Target: winged helix-turn-helix domain-containing protein from Eubacteriales, possibly a single domain of it.

Target sequence: MVFDPGQRILIGTEGECSLSKRESALLESLLRHPGQTFTREVLLSRVWGPDAPVEDGNLDNYVYFVRRRLRQVGSALEVCTVRGVGYRLERGHV

Starting nanobody (numbered sequentially along the chain): QVQLQESGGGLVQAGGSLRLSCAASGRTFSIRAMGWFRQAPGKEREFVAAIITSSGYENYADSVKGRFTISRDNAKNTVYLQMNSLKPEDTAVYYCAAAVRLGPGRIRFYWGQGTQVTVSS

Computed backbone of the complex, before any changes:
Amino acid sequence: MVFDPGQRILIGTEGECSLSKRESALLESLLRHPGQTFTREVLLSRVWGPDAPVEDGNLDNYVYFVRRRLRQVGSALEVCTVRGVGYRLERGHV
Amino acid sequence: QVQLQESGGGLVQAGGSLRLSCAASGRTFSIRAMGWFRQAPGKEREFVAAIITSSGYENYADSVKGRFTISRDNAKNTVYLQMNSLKPEDTAVYYCAAAVRLGPGRIRFYWGQGTQVTVSS
């Protein structure tokens, strides 16, 4: 998988797509430390800004969108829910 | 549709350098990205580095950041991998890859035959 966060381009073995600004920011944040769990507060702050009054539901919607983009391009990466904590990016099973 | 020819592999001592080249031919106008993967004996093929054709944006595996540099010449159909500070764990067959657009949103990867890189201590 090849990712350009500035141009918001995602290319994988099965396809390519453009990402929205927030989809790109979310994926970039998760890629900063693969396998690290990021709390909901950290992800909200990085994607919407440190003082944004954003509902947790907005984060879940964009996690859903990023999951779809990763599947669309055939990426082996998965966004995993860590219940009660947040999300992390993992390499999926074969 | 696209043929890839790697060169530049060989035997080098730890701490040394090598430069790999990959020349693309055929329907090269459809290439969206070019890059390098490697496969050591008994391991899965792993991503090393890639460059996006349109933007020149570079991606690197964490294991090679700061040591390897991918580049593309101005003629657009050849990419290079400059490998510095080589370690024995860099020993692998290195494969060039091209992500080729087949239609809107559709990609197929084309692969070279590979070039052996061996890093001795």
């Amino acid at each position: 998988m090849v990712f350009d966060p500035g141009q918001r381009i995602l290319i994988g073995t099965e396809g390519e797509c453009s990402l929205s600004k927030r989809e790109s920011a979310l994926l970039e944040s998760l890629l900063r430390h693969p396998g690290q769990t990021f709390t909901r507060e950290v992800l909200l702050s990085r994607v919407w800004g440190p003082d944004a009054p954003v509902e947790d539901g907005n984060l879940d919607n964009y996690v859903y969108f990023v999951r779809r983009r990763l599947r669309q391009v055939g990426s082996a990466l998965e966004v995993c829910t860590v219940r009660g904590v947040g999300y992390r990016l993992e390499r999926g099973h074969v | 549709q696209v043929q890839l020819q790697e060169s530049g592999g060989g035997l080098v001592q730890a701490g040394g350098s090598l430069r790999l080249s990959c020349a693309a031919s055929g329907r090269t106008f459809s290439i969206r990205a070019m890059g390098w993967f490697r496969q050591a004996p008994g391991k899965e093929r792993e991503f090393v580095a890639a460059i996006i054709t349109s933007s020149g944006y570079e991606n690197y595996a964490d294991s090679v950041k700061g040591r390897f540099t991918i580049s593309r010449d101005n003629a657009k159909n050849t990419v290079y991998l400059q490998m510095n500070s080589l370690k024995p764990e860099d020993t692998a067959v290195y494969y060039c890859a091209a992500a080729v657009r087949l239609g809107p949103g559709r990609i197929r990867f084309y692969w070279g035959q590979g070039t052996q890189v061996t890093v001795s201590s």

All structures and binding effects described here, however plausible, are computed predictions and not measurements.

## Trial 1

In the starting nanobody, Arg32 (CDR1) forms a salt bridge with target Glu16, and Phe109 (CDR3) rests against target Gly12 and Thr13. What does Arg32Asp + Phe109Val do?

Result: The pair is far inferior by the score, so the starting design remains the template, the best design so far. No reliable pose emerges. Aspartate may repel Glu16, though the two mutations cannot be judged separately.

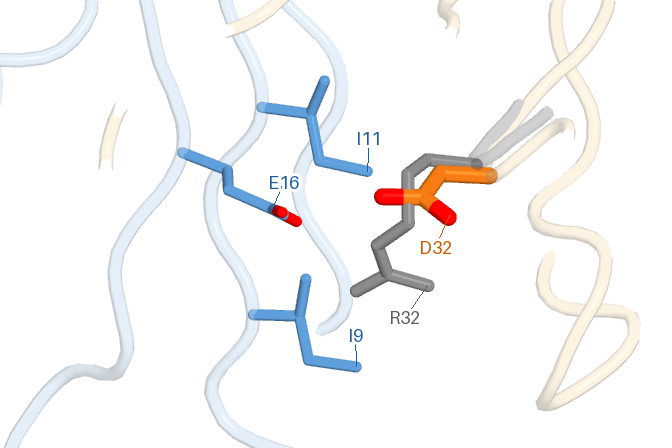
Arg32Asp overlaid on the template pose near target Ile9, Ile11 and Glu16, with the old side chain gray, the new one orange and target residues blue. These views use one predicted model apiece and draw its polar contacts as dashes; the discussion ignores those that don't recur across predictions.

## Trial 2

Binder Arg32 pairs with target Glu16, while Tyr57 (CDR2) covers target Phe3, Asp4 and Pro5. How does Arg32Tyr + Tyr57Arg fare?

Result: It is predicted to be severely damaging, and the placement becomes uncertain. Neutral tyrosine cannot form the salt bridge, which may be part of the cause.

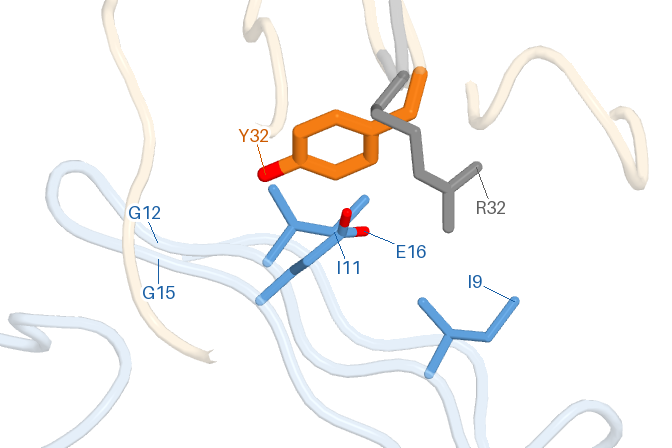
Arg32Tyr overlaid on the template pose near target Ile11 and Glu16.

## Trial 3

Binder Arg101 (CDR3) also forms a salt bridge with target Glu16, and Phe109 touches target Gly12 and Thr13. What follows from Arg101Ile + Phe109Leu?

Result: By the score it is greatly inferior, with no dependable binding mode. Losing the charge seems a likelier cause than exchanging one hydrophobic residue for another.

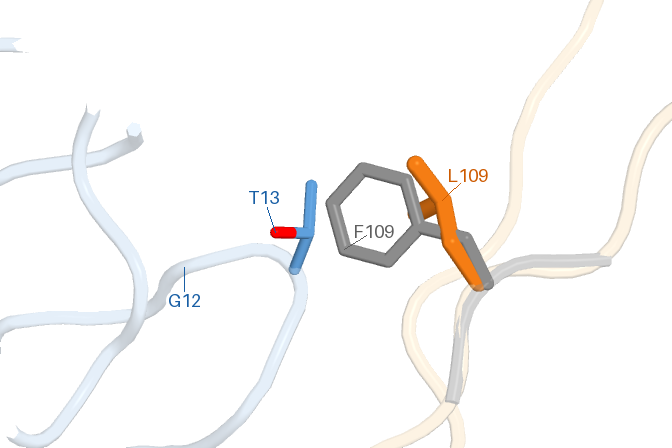
Phe109Leu overlaid on the template pose beside target Gly12 and Thr13.

## Trial 4

In CDR2, Ile52 lies against target Val2 and Asp4, and Ser55 hydrogen-bonds to Asp4. What is the effect of Ile52Arg + Ser55Ala?

Result: Heavy damage is predicted, and the complex cannot be modelled with confidence. Arginine may crowd a partly hydrophobic patch, and alanine has no hydroxyl to offer Asp4.

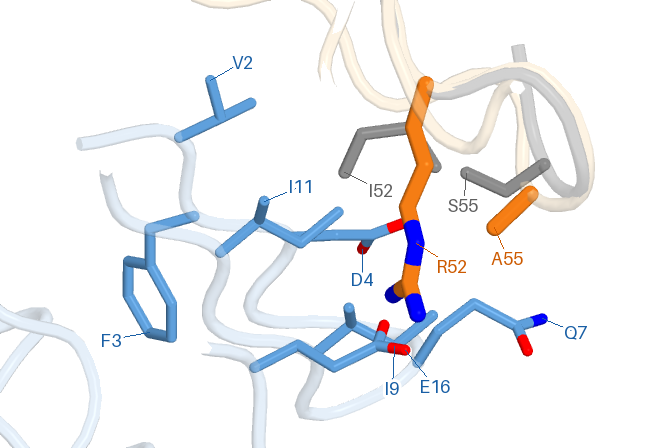
Ile52Arg + Ser55Ala overlaid on the template pose near target Val2, Asp4 and Ile11.

## Trial 5

Binder Arg32 both packs against target Glu16 and pairs with its charge. What does Arg32Ile do alone?

Result: This mutation is far inferior by the score. Ile32 touches target Ile11 instead, and binder Ser54 gains a hydrogen bond to target Gln7. The salt bridge is gone, as are the contacts of binder Ala50 with target Val2 and binder Ile107 with Ile11. Hydrophobic packing apparently cannot replace the charge pair.

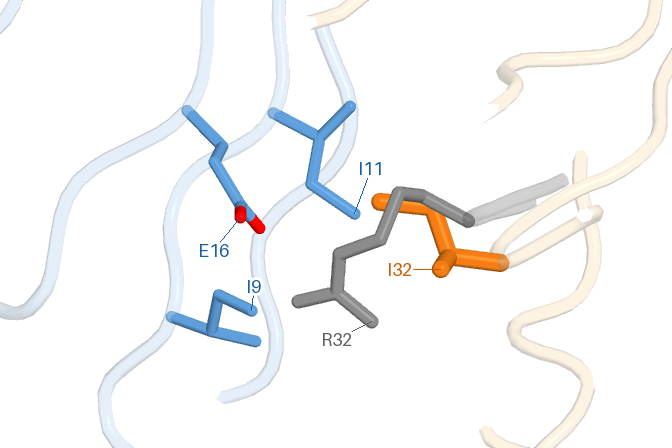
Arg32Ile with target Ile9, Ile11 and Glu16.

## Trial 6

Binder Ser55 hydrogen-bonds to target Asp4. How does Ser55Thr compare?

Result: It is predicted to be advantageous and becomes the template. Thr55 keeps the bond and also packs against target Gln7. Binder Ile52 now reaches target Ile11, and binder Ile107 gains a backbone hydrogen bond with target Glu14. The extra methyl group probably improves the fit while the hydroxyl keeps its role.

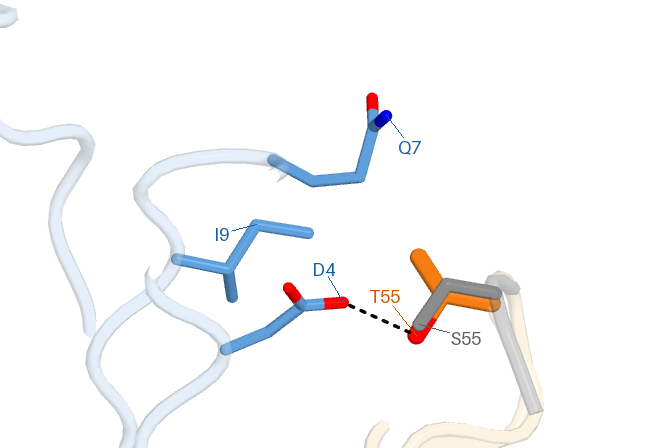
Ser55Thr with target Asp4, Gln7 and Ile9.

## Trial 7

Arg106 (CDR3) only grazes target Glu14 and Gly15. What happens with Arg106Lys?

Result: The swap is predicted to be tolerated, and the template stands. Lysine keeps the charge and the same faint contacts, which likely explains the similar outcome.

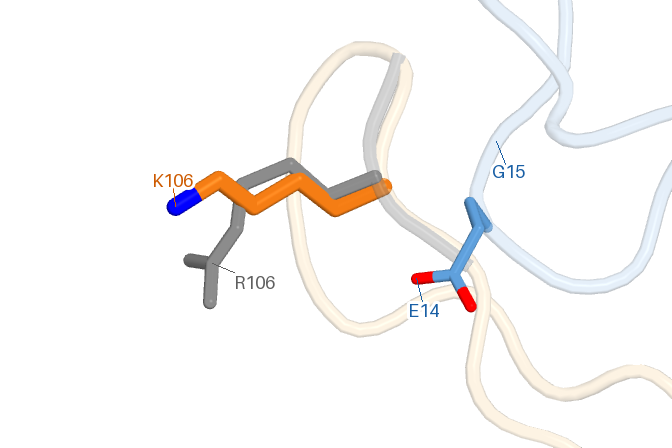
Arg106Lys with target Glu14 and Gly15.

## Trial 8

Binder Arg32 pairs with target Glu16. Ile107 (CDR3) packs against target Ile11, Gly15 and Glu16, and its backbone bonds to that of Glu14. What does Arg32Tyr + Ile107Thr do?

Result: The variant is much inferior by the score and has no trustworthy pose. Losing Arg32 could suffice, as trial 5 suggests, so the effect of the smaller, polar threonine is unknown.

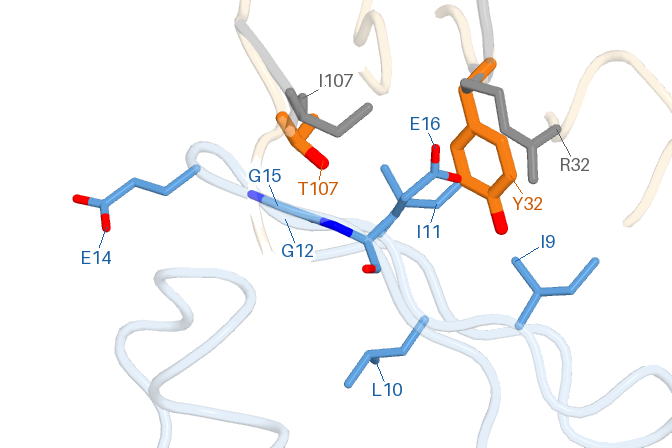
Ile107Thr + Arg32Tyr overlaid on the template pose near target Ile11, Glu14 and Glu16.

## Trial 9

Binder Phe109 lies over target Gly12 and Thr13. How does Phe109Asn fare?

Result: It is about level by the score and is not carried forward. Asn109 touches only Thr13, while binder Ile107 adds packing with target Thr13 and Glu14. This loop seems not to need an aromatic partner.

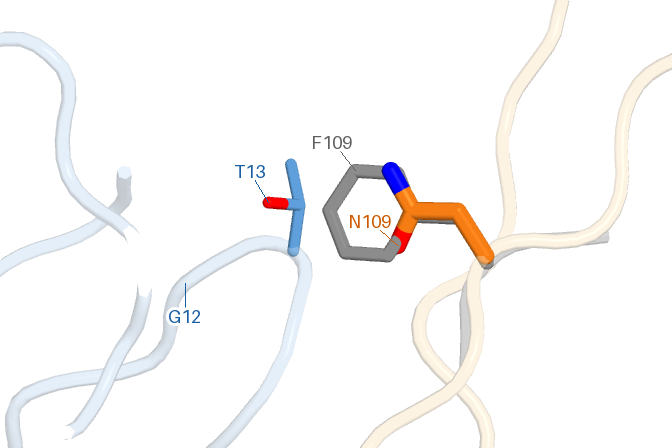
Phe109Asn with target Gly12 and Thr13.

## Trial 10

Ala33 (CDR1) brushes target Ile11, binder Tyr57 covers target Phe3 to Pro5, and binder Arg101 pairs with target Glu16. What comes of Ala33Ser + Tyr57His + Arg101Trp?

Result: The combination is predicted to be highly damaging, leaving the pose unresolved. Replacing a salt bridge with a bulky neutral ring is a plausible cause, but the other mutations may contribute.

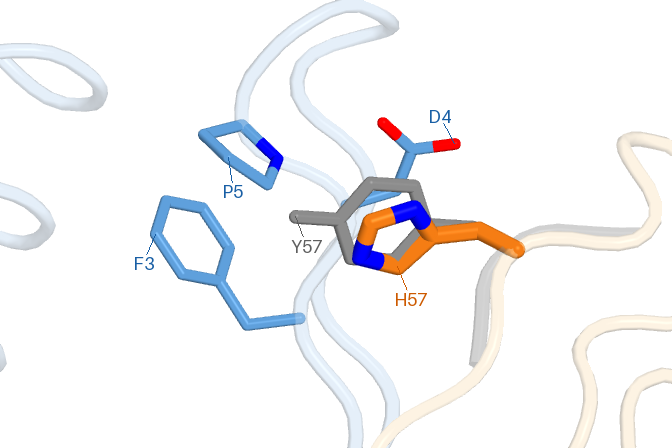
Tyr57His overlaid on the template pose beside target Phe3, Asp4 and Pro5.

## Trial 11

Glu58 (CDR2) has no lasting contact with the target, while binder Phe109 rests on target Gly12 and Thr13. What does Glu58Ala + Phe109Thr do?

Result: Superior by the score, this pair becomes the template. Ala58 makes no steady contact either, but Thr109 packs against Thr13 and hydrogen-bonds to its backbone. Binder Ala33, Asn59 and Asp62 gain packing with target Ile11, Phe3 and Pro34, respectively, while binder Ile107 leaves Ile11. A small hydroxyl side chain may suit the exposed loop backbone, although neither mutation is tested alone.

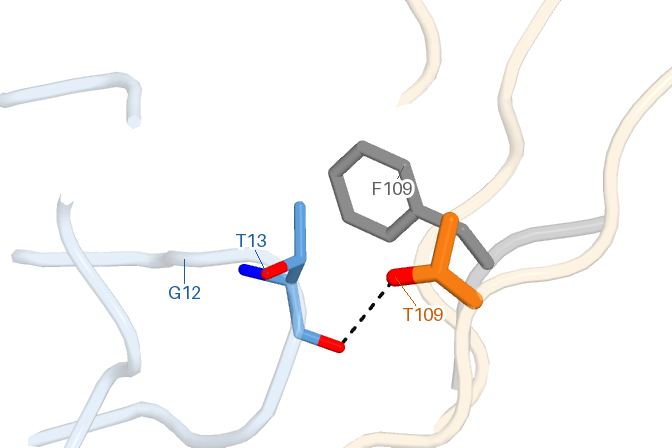
Phe109Thr with target Gly12 and Thr13.

## Trial 12

Binder Ile52 now contacts target Val2, Asp4, Ile9 and Ile11. In CDR3, Ala99 skims target Ile11 and Gly12, and Ile107 lines target Thr13 to Glu16. How does Ile52Ser + Ala99Ser + Ile107Asn compare?

Result: It is inferior by the score, by a wide margin, and no convincing pose is found. Making all three residues polar probably removes useful hydrophobic packing.

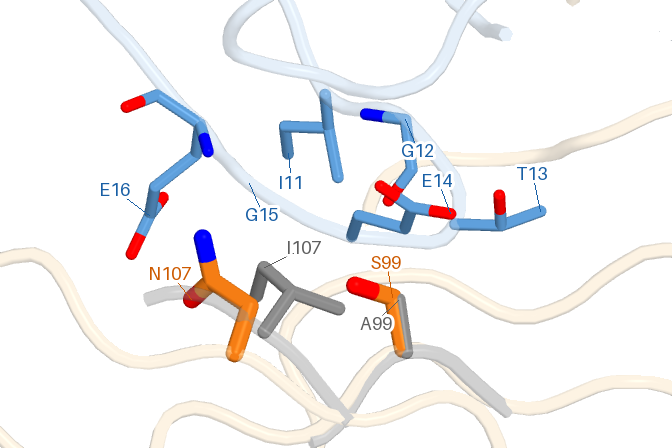
Ile107Asn + Ala99Ser overlaid on the template pose near target Ile11 to Glu16.

## Trial 13

Binder Arg32 touches target Ile11 and pairs with Glu16. Binder Ile52 sits on target Val2, Asp4, Ile9 and Ile11, and Ile107 along target Thr13 to Glu16. What follows from Arg32Tyr + Ile52Val + Ile107Leu?

Result: The set is predicted to be very damaging, with no settled placement. Both isoleucine swaps are conservative, so the lost Arg32 salt bridge is the main suspect.

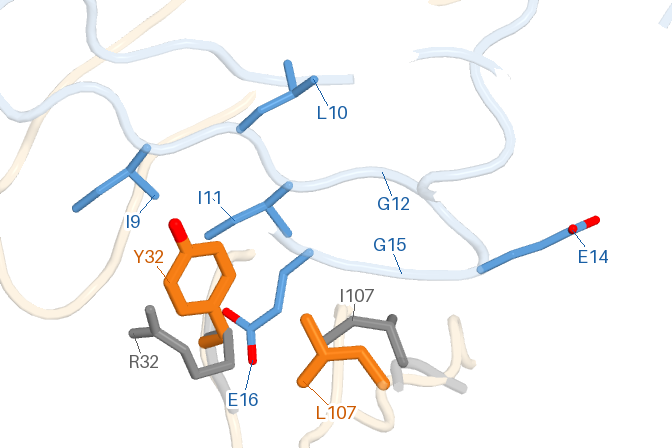
Ile107Leu + Arg32Tyr overlaid on the template pose near target Ile11, Gly15 and Glu16.

## Trial 14

Gly105 (CDR3) shares a backbone hydrogen bond with target Glu16. What is the effect of Gly105Asn?

Result: It is predicted to be tolerated, and the template is unchanged. The bond persists, presumably because it needs no side chain and asparagine can adopt many of glycine's backbone shapes.

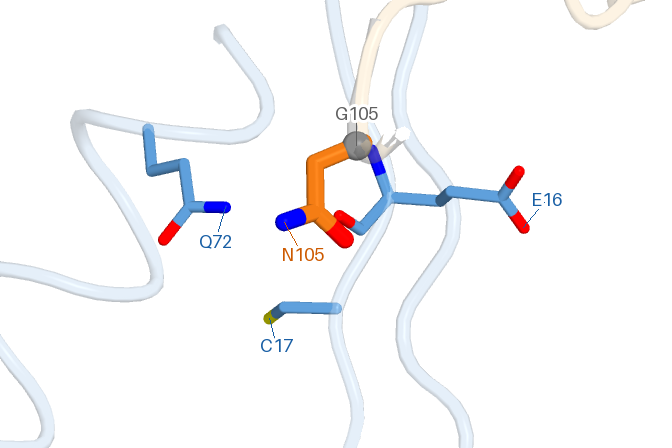
Gly105Asn with target Glu16, Cys17 and Gln72.

## Trial 15

Binder Tyr57 covers target Phe3 to Pro5, and binder Thr109 packs against target Thr13 and bonds to its backbone. What does Tyr57Val + Thr109Pro do?

Result: The pair is roughly equal by the score and is not kept. Val57 touches only target Asp4. Pro109 packs against Thr13 without the hydrogen bond, and binder Ile107 loses its backbone bond to target Glu14. The contacts do not explain why these losses cost so little.

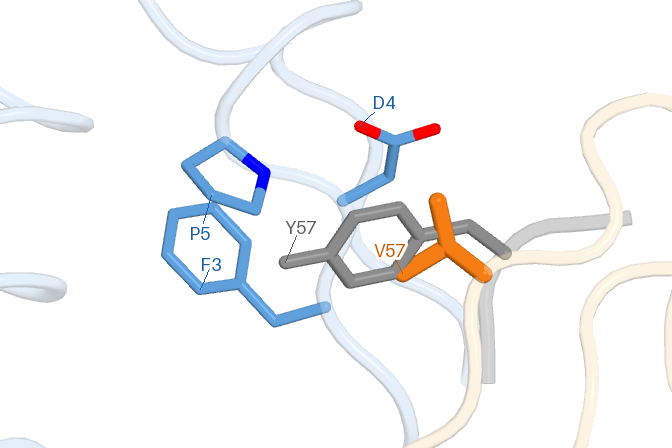
Tyr57Val with target Phe3, Asp4 and Pro5.

## Trial 16

Binder Tyr57 spans target Phe3 to Pro5. Asn59 (CDR2) packs against target Val2 and Phe3 and bonds to the Phe3 backbone, while Pro104 (CDR3) has no stable contact. How does Tyr57Val + Asn59Ser + Pro104Arg fare?

Result: The trio is predicted to be advantageous and becomes the template. Val57 touches target Asp4, Ser59 keeps the Val2 contact and the hydrogen bond, and Arg104 finds no steady partner. In the binder framework, Phe37 and Phe47 now meet target Thr13 and Met1, respectively, and Glu46 forms a salt bridge with target Arg91. Smaller CDR2 side chains may let the framework settle closer, but no single mutation can be credited.

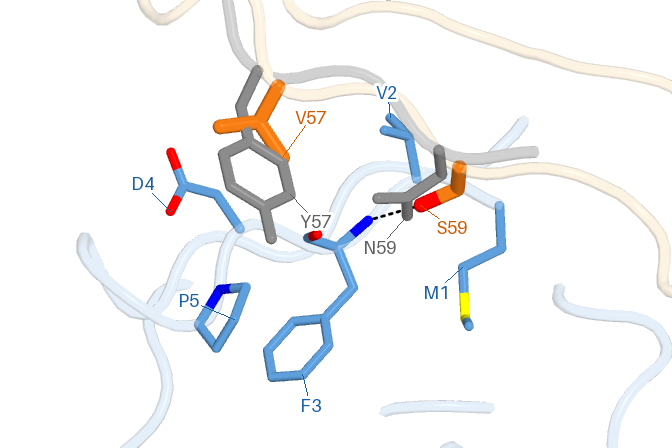
Tyr57Val + Asn59Ser with target Met1 to Pro5.

## Trial 17

Binder Ile52 contacts target Val2, Asp4 and Ile11, binder Thr55 bonds to Asp4, and binder Arg101 pairs with target Glu16. What happens with Ile52Val + Thr55Gly + Arg101Phe?

Result: By the score this variant is far inferior, and its pose is unreliable. It removes the groups behind a hydrogen bond and a salt bridge and trims a packing residue, any of which could matter.

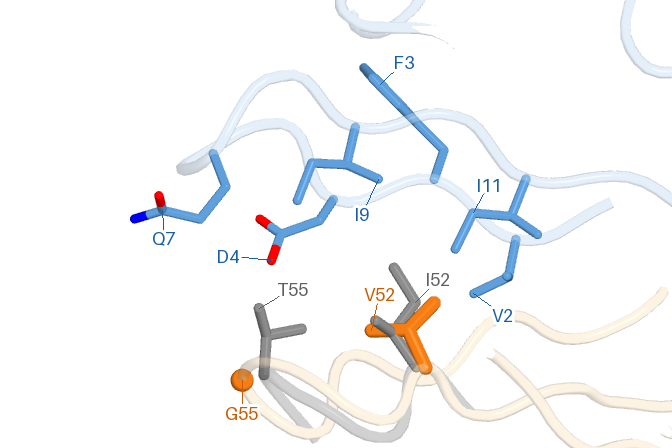
Ile52Val + Thr55Gly overlaid on the template pose near target Val2, Asp4 and Ile11.

## The best design

The trial 16 design is best overall, far superior to the start by the score and with a confidently predicted interface. It carries Ser55Thr + Tyr57Val + Glu58Ala + Asn59Ser + Pro104Arg + Phe109Thr.

Final sequence: QVQLQESGGGLVQAGGSLRLSCAASGRTFSIRAMGWFRQAPGKEREFVAAIITSTGVASYADSVKGRFTISRDNAKNTVYLQMNSLKPEDTAVYYCAAAVRLGRGRIRTYWGQGTQVTVSS

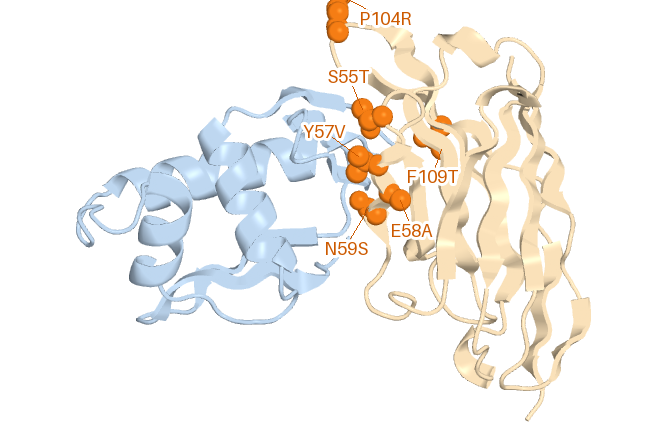
The final complex, with the target pale blue, the binder pale orange and side chains that differ from the start as orange spheres.

## What the target wants

The predictions favor arginines at binder positions 32 and 101, both paired with target Glu16. Every variant lacking either fares far worse, though only Arg32 is changed alone.

Against target Val2, Asp4 and Ile11, they favor hydrophobic Ile52, with threonine at binder position 55 offering Asp4 a hydroxyl. Nearby, compact Val57 and Ser59 fit, the latter bonding to the backbone of target Phe3.

Along target Thr13 to Glu16, the favored binder has Ile107 for packing, backbone hydrogen bonds from positions 105 and 107, and threonine at 109, although 105, 106 and 109 accept some variation. Framework Phe37, Phe47 and acidic Glu46 extend the interface.

The predictions argue most strongly against removing positive charge near target Glu16. They also caution against making Ile52 or Ile107 polar or removing the hydroxyl at 55, though those changes appear only in combinations.